# Substitutions in a minibinder against a HutD family protein

The target was a HutD family protein from a Deltaproteobacteria bacterium.

Target sequence: MAREIERSTWRTQAWKNGLGVTHEIWREPDTEDFAVRVSLAEVTASGPFSQFPGYHRWTFFVGPASIKLGEVTLDEPGHHIWSPGTAPIHAELRGGPTRLLNVLARSDLIADYGETTSAVRFRFEVAQQRAWLYEPALVCDTAGCVWVAAKG

Starting binder sequence: MAKFSPREKRLLRQGFDFFVLNRPKIREAGEKRGEAMRELLEEFLAGQGQSLDSLPPEVREEFFRYMEELEEEIQ

Computed backbone of the complex, before any changes:
């Protein structure tokens, strides 16, 4: 079954350092010790990323403004990096506020952008900024989307 | 890159970006930068649900070619 995670249900929190806002889209299980968490960050100033010991992090460009993460520039839809959640990443704004989609997951899940033959559990349409949950996981059209799936 | 599937191209690009993200760490390894790059590749692949052994040989070779180029650039 496919279900939209309506924007009105996203849980919004301002960052402690005042440099942005995070909209949490999906967390499973819905506890502090989650297996997966997807959030949309609105980055309004340069600064360091928070660290998440024990998690893998994928950070996807949503836009509109280019941003540097360390020496990597993100400036196109779907452009992203993977890092361990403890990686010391400094975000540098280049042309104004921007948005990034963050996926934090334990070791049994992966995230990517674009076409896949995998059955996905979650899909985020980058241009429309709409999110979809699949229970059970389903093979679907993921063009233009960030997705989350079990490791193959 | 033209000989790789779309999925393989994305994996290669993600891995190359991970090396760029960690370039300072590679530089700091000095004479051990080959070992540092190998460890980073294994870490990256594990994060993608892969290992060196599970990669198609041509994808593995492409990572090794990139690592040789990067090592030369850092010298």

All structures were computed, and every effect on binding was inferred from how the modelled interface scored rather than from measurement.

## F18Q

Phe18, in the binder's first helix, lay against Trp82, Ser83 and Pro84 of the target. With glutamine in its place, the modelled interface deteriorated sharply, and the starting sequence remained the working design.

The variant could not be placed on the target with confidence. Tryptophan and proline offer largely nonpolar ring surfaces, which a flexible, polar amide probably covered less well than an aromatic ring.

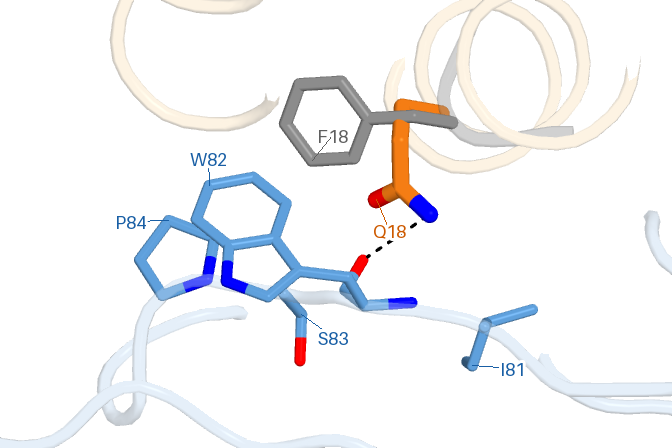
F18Q beside target Ile81, Trp82, Ser83 and Pro84, with the old side chain in gray, the new one in orange and target residues in blue. Here and below, any dashes link polar atoms that lie close in one sampled model; the text follows the consensus of the predictions, so the two can differ.

## F18Y + Q48N

This variant exchanged the same Phe18 for tyrosine and shortened Gln48, in the second helix, which only grazed target Trp58, Trp82 and Ile110. The modelled interaction became much stronger, and both substitutions entered the working design.

Tyr18 preserved the packing on Trp82, Ser83 and Pro84, while Asn48 formed a hydrogen bond to Trp58 and rested against Trp82. The binder's Arg13 also gained packing and a hydrogen bond with target His79. Asparagine, one carbon shorter than glutamine, may have held its amide at a better distance from Trp58, but the gain could not be divided between the two substitutions.

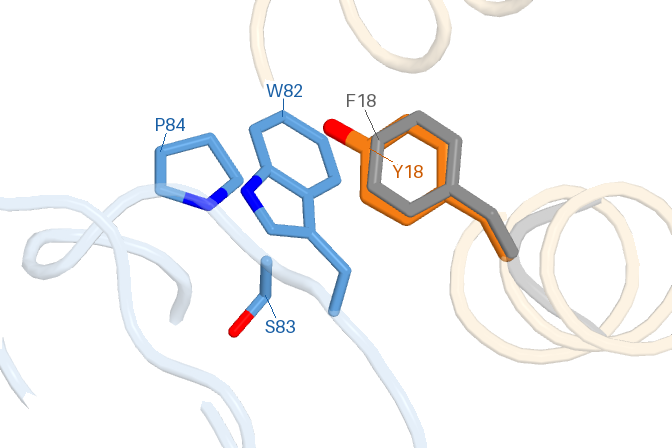
F18Y with target Trp82, Ser83 and Pro84.

## R23E + A46L

Arg23, in the binder's first helix, packed against target Glu71 and formed a salt bridge with it. Ala46, in the second helix, made a backbone hydrogen bond to target Lys151. Changing them to glutamate and leucine left predicted binding about the same, so neither substitution was kept.

Glu23 had no lasting contact with the target, whereas Leu46 retained the hydrogen bond, which needs no particular side chain. Unless the two effects cancelled, the salt bridge was worth little, as is common for ion pairs exposed to water.

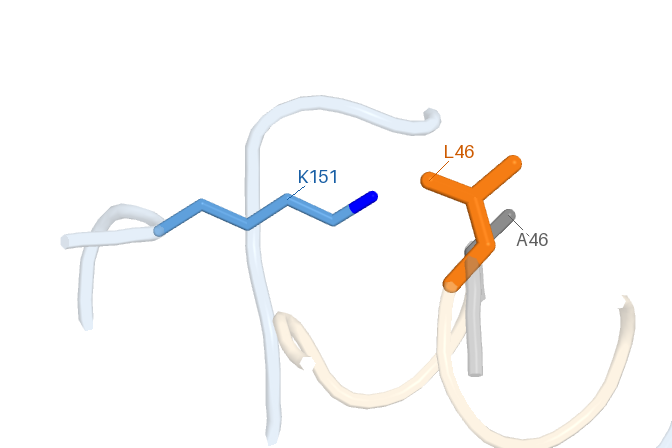
A46L with target Lys151.

## Q14Y + D17F

Two polar residues on the binder's first helix became aromatic. Gln14 had packed against and hydrogen-bonded to target His80, while Asp17 had touched Val72 and hydrogen-bonded to His79. The pair was predicted to destabilize the complex severely and was discarded.

No reliable binding arrangement emerged. The large rings may have crowded the two histidines while disrupting the hydrogen bonds to them, although either substitution could have been responsible.

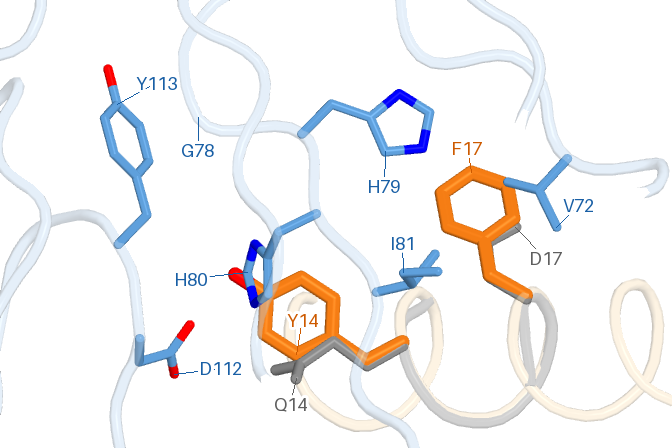
Q14Y + D17F laid onto the earlier design's pose, with target Val72, His79, His80, Ile81 and Asp112 among the residues drawn.

## E43M + F44L

Glu43 and Phe44, neighbors in the binder's second helix, both leaned on target Trp82. Replacing them with methionine and leucine made the variant far inferior by the score, and the working design stood.

The prediction did not settle on a trustworthy complex. Both new residues were hydrophobic, so nonpolar character alone did not appear to satisfy Trp82. Branched leucine may have fitted poorly at 44, or the loss of glutamate at 43 may have mattered.

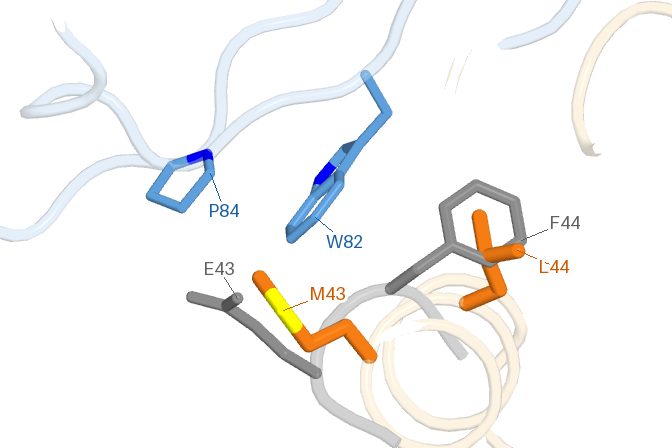
E43M + F44L laid onto the earlier design's pose, with target Trp82 and Pro84.

## R10K + R13E

On the binder's first helix, Arg10 formed a salt bridge with target Asp112 and hydrogen bonds to the backbone of Tyr113 and Glu115. Arg13 paired with Glu76, and both packed against and hydrogen-bonded to His79. Lysine at 10 with glutamate at 13 was predicted to weaken binding greatly, and both arginines stayed.

The binder's position became uncertain. Lysine keeps the positive charge but lacks arginine's broad guanidinium group, which can bond to several partners at once. Glu13 would also have brought a negative charge toward Glu76. Either change could explain the loss.

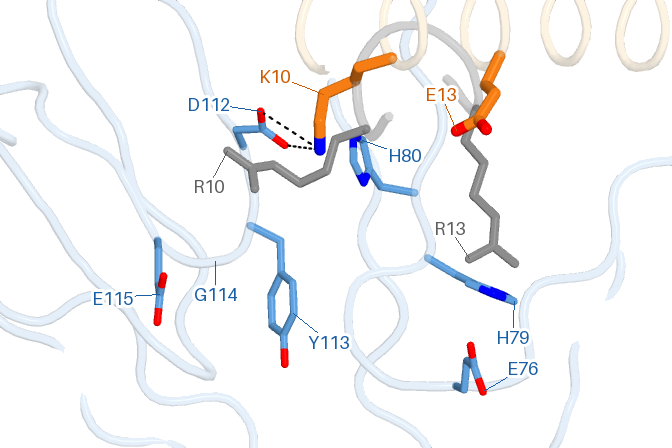
R10K + R13E with target Glu76, His79, Asp112, Tyr113, Glu115 and their neighbors.

## D17N + E43L

This variant removed two acidic groups from the binder: those of Asp17, which contacted target Val72 and His79, and Glu43, which lay against Trp82. The modelled interface deteriorated, and the substitutions were dropped.

Asn17 still touched Val72, but its hydrogen bond went to the backbone of His80 instead of to His79. Leu43 reached Pro84 as well as Trp82. The exchanged hydrogen bond may have been less favorable, or position 43 may have suited glutamate better than a hydrophobic residue. The added nonpolar contact did not yield a better design.

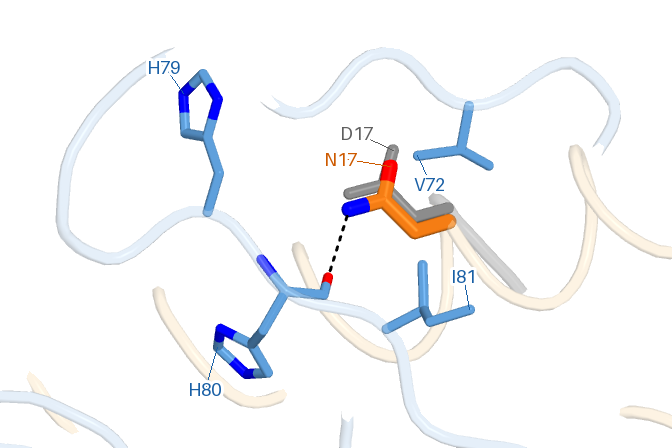
D17N with target Val72, His79, His80 and Ile81.

## R10K + L21T

Lysine again replaced the binder's Arg10, the partner of target Asp112 and the nearby backbone. Threonine replaced Leu21, which packed against target Ile81 and Ile89 from farther along the first helix. The modelled interaction became far weaker, leaving the working design unchanged.

No convincing placement was found. Threonine is shorter, more polar and less suited to helices than leucine, so it may have left the isoleucines poorly covered. R10K had now appeared in two large losses, which cast suspicion on it without isolating its effect.

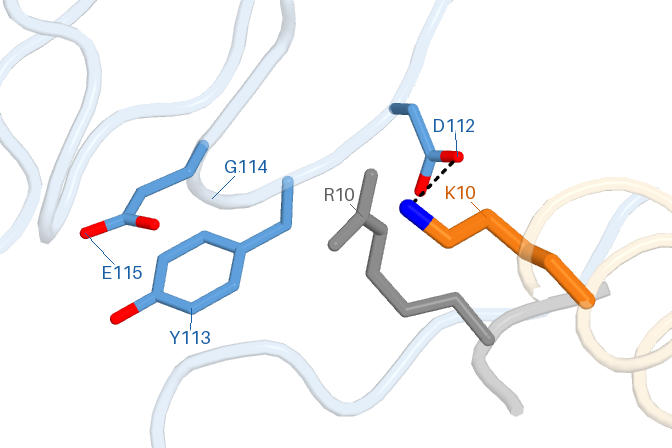
R10K with target Asp112, Tyr113, Gly114 and Glu115.

## Y18F + G47S

The binder's Tyr18, on target Trp82, Ser83 and Pro84, reverted to phenylalanine. Serine took the place of Gly47 in the second helix, which lightly brushed target His56, Trp58, Trp82, Leu109, Ile110 and Lys151. This variant was markedly inferior by the score and was set aside.

Its docking was too uncertain to interpret. Phe18 had supported an interface in the starting design, so serine was the likelier cause: where a glycine lies close to the target, even a small side chain may not fit. A contribution from the lost tyrosine hydroxyl remained possible.

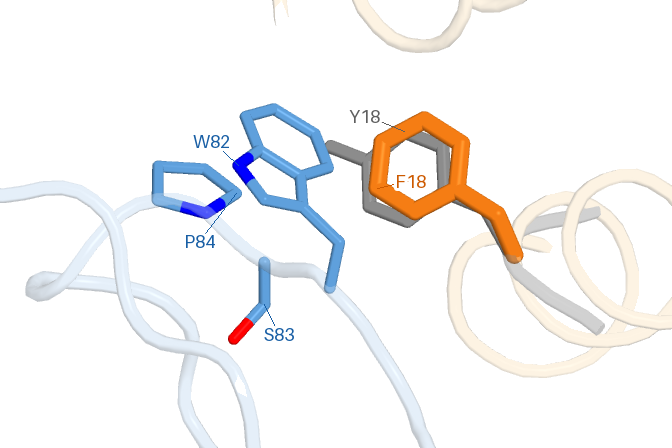
Y18F with target Trp82, Ser83 and Pro84.

## F44M

Phe44, the second-helix residue whose ring met target Trp82, was changed to methionine alone. The modelled interface improved, and Met44 joined Tyr18 and Asn48 in the working design.

Met44 still packed against Trp82, while the binder's Asn48 ceased to do so, and the contacts thus offered no clear explanation. Methionine is unbranched and flexible, and its sulfur interacts well with aromatic rings. It may have followed the tryptophan surface better than rigid phenylalanine or the branched leucine tried earlier.

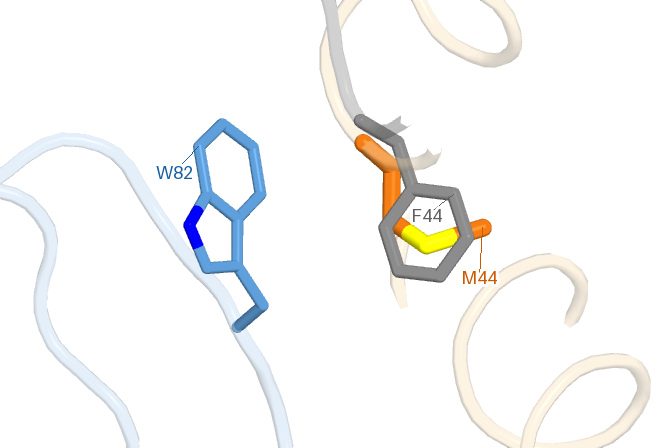
F44M with target Trp82.

## A46E

The binder's Ala46, whose backbone bonded to target Lys151, became glutamate. Predicted binding was essentially unchanged, and alanine was retained.

The backbone hydrogen bond persisted, but the new carboxylate formed no salt bridge with the lysine. As with leucine here, the side chain seemed to contribute little.

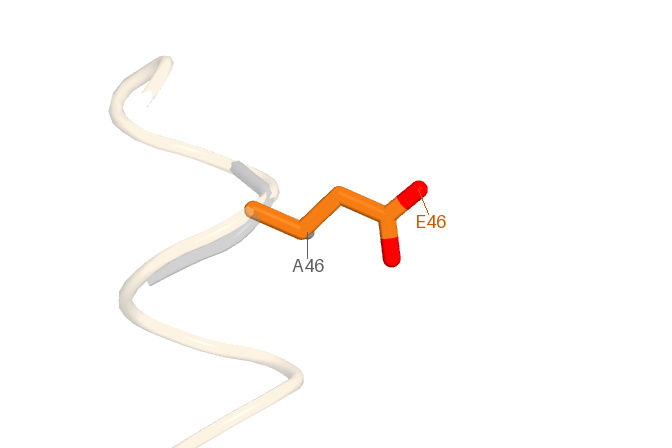
A46E, with no target residue close enough to be drawn.

## F19L

Leucine replaced Phe19, a first-helix residue of the binder that had no sustained contact with the target. The variant was comparable by the score and was not adopted.

Leu19 did not engage the target either. Adjacent residues point in different directions around a helix, which probably explained why position 19 tolerated losing its ring while position 18 did not.

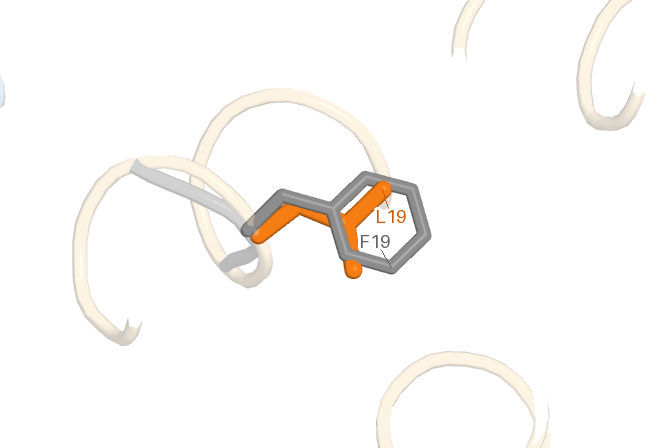
F19L, with no target residue near enough to show.

## N48L

The binder's Asn48, hydrogen-bonded to target Trp58, was exchanged for leucine, which is similar in shape but nonpolar. The substitution was predicted to destabilize the complex, so asparagine stayed.

Leu48 packed against Trp58 and Trp82, and the binder's Leu21 regained contact with target Ile81, but the hydrogen bond was gone. The extra packing apparently failed to compensate. Although tryptophan is mostly hydrophobic, its ring NH can donate a hydrogen bond, and a short amide seemed to suit this site.

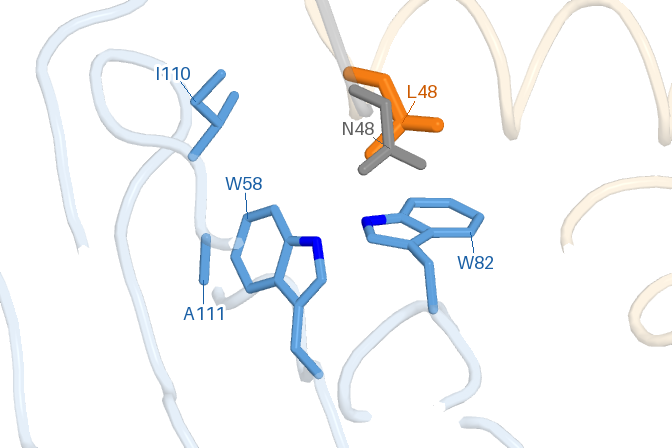
N48L with target Trp58, Trp82, Ile110 and Ala111.

## G47D

Aspartate was placed at the binder's Gly47, which skimmed target His56, Trp58, Trp82, Leu109, Ile110 and Lys151. The modelled interaction weakened drastically, and the working design kept its glycine.

The complex could no longer be modelled with confidence. Aspartate would have pushed both bulk and charge into a close, largely nonpolar environment. Taken with the serine variant, this suggested that glycine's light contacts reflected a snug approach with little room for a side chain.

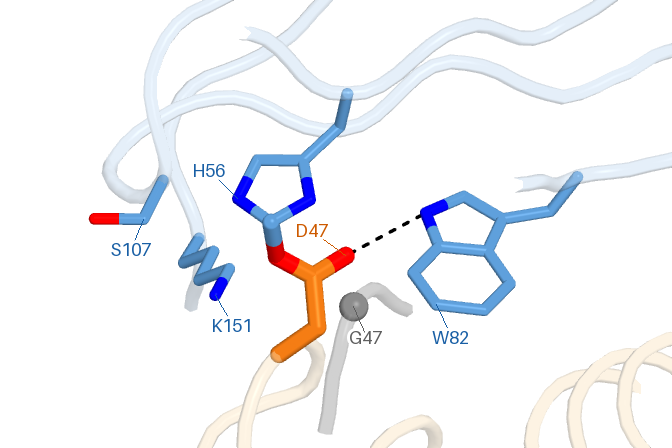
G47D with target His56, Trp82, Ser107 and Lys151.

## R23I + E28A

Both substitutions lay in the binder's first helix. Arg23 by now made only glancing contact with target Glu71, and Glu28 had no regular target partner. With isoleucine and alanine there, the modelled interface held level, and the pair was not carried forward.

Neither new residue made a persistent contact. This agreed with the earlier indication that Arg23 was dispensable.

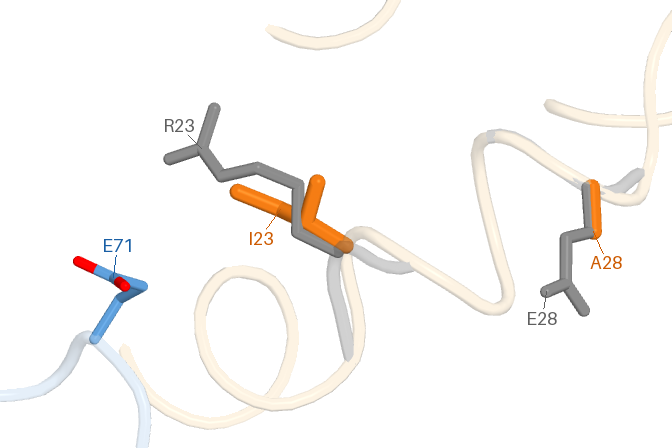
R23I + E28A with target Glu71.

## S5T

Ser5, in the loop before the binder's first helix, had no stable contact with the target. Threonine made no appreciable difference to predicted binding, and serine remained.

Thr5 also stayed clear of the target. Both residues can cap the start of a helix, so the added methyl group probably disturbed little.

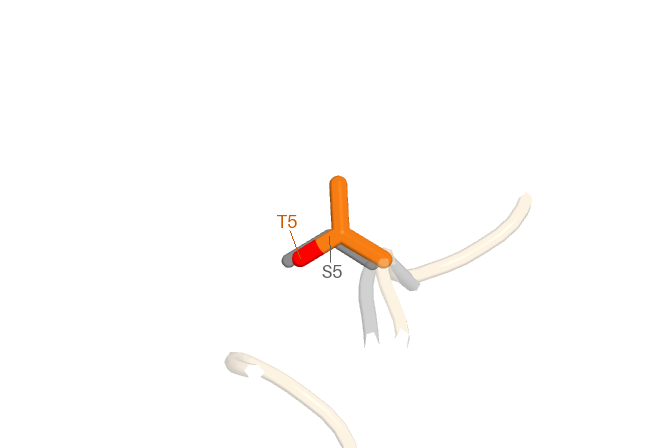
S5T, with no target residue within drawing range.

## K32N + L41I

Neither Lys32, in a binder loop, nor Leu41, in the second helix, consistently touched the target. Changing them to asparagine and isoleucine was predicted to weaken binding, and both were rejected.

The new residues made no steady target contacts either, so the interface contacts did not explain the loss. An indirect effect was possible: isoleucine branches close to the backbone and might have altered the packing of the helix carrying Met44, Gly47 and Asn48.

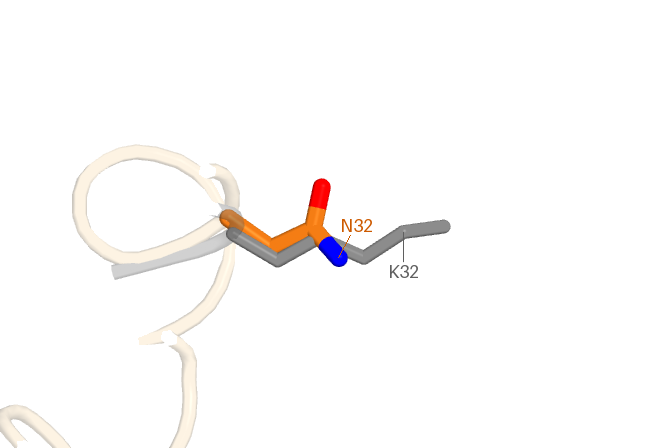
K32N, with no target residue close enough to appear.

## E62R

Glu62, in the binder's third helix, had no enduring target contact, and arginine reversed its charge. The modelled interaction was about as strong as before, and the working design was left as it was.

Arg62 found no target partner, so the charge was probably too remote to matter.

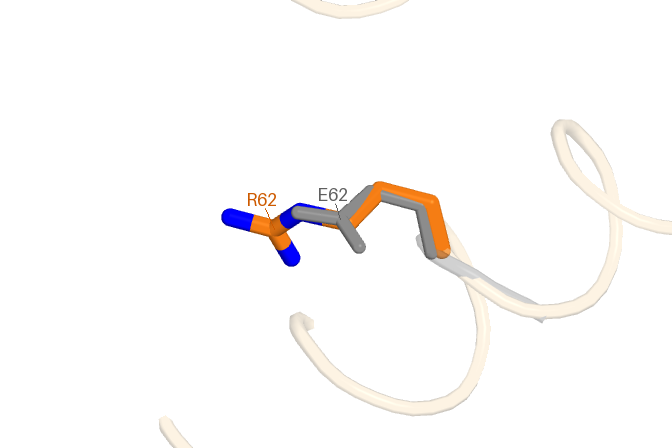
E62R, with no target residue near enough to be drawn.

## The final design

The best design carried F18Y + F44M + Q48N. It was far superior to the starting design by the score, and its interface was predicted with confidence.

Final binder sequence: MAKFSPREKRLLRQGFDYFVLNRPKIREAGEKRGEAMRELLEEMLAGNGQSLDSLPPEVREEFFRYMEELEEEIQ

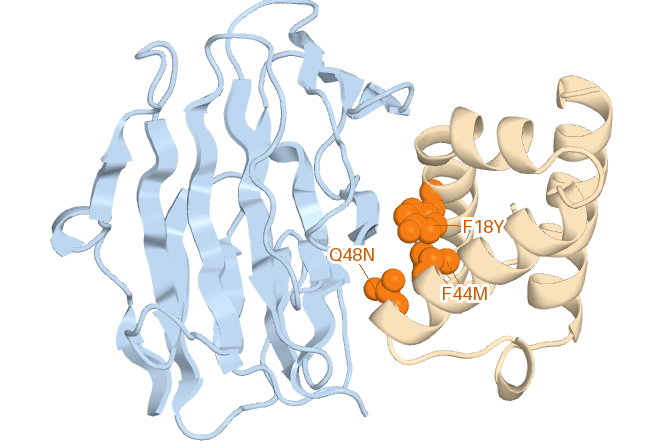
The whole final complex, with the target in pale blue, the binder in pale orange and the side chains that differ from the start as orange spheres.

## What the predictions favored against this target

The predictions favored close packing around target Trp82. That meant an aromatic ring at binder position 18, spanning Trp82 to Pro84, and methionine at 44. They also favored glycine at 47, where the second helix approached the target closely, and asparagine at 48 to hydrogen-bond with Trp58.

Along the first helix, they favored keeping Arg10 for target Asp112 and the Tyr113 backbone, Arg13 for His79, Gln14 for His80, Asp17 beside Val72 and Leu21 against Ile89. These preferences, like that for Glu43 against Trp82, were less certain because the positions were changed only in pairs. The binder's Val20 packed on target Glu71 and Val72 but was never varied.

Binder positions 5, 19, 23, 28 and 62 tolerated the changes tried, as did 46, which bonded to target Lys151 through its backbone. The predictions argued against glutamine at 18, added side chains at 47, paired aromatic rings at 14 and 17, and trading the hydrogen bond at 48 for more nonpolar contact.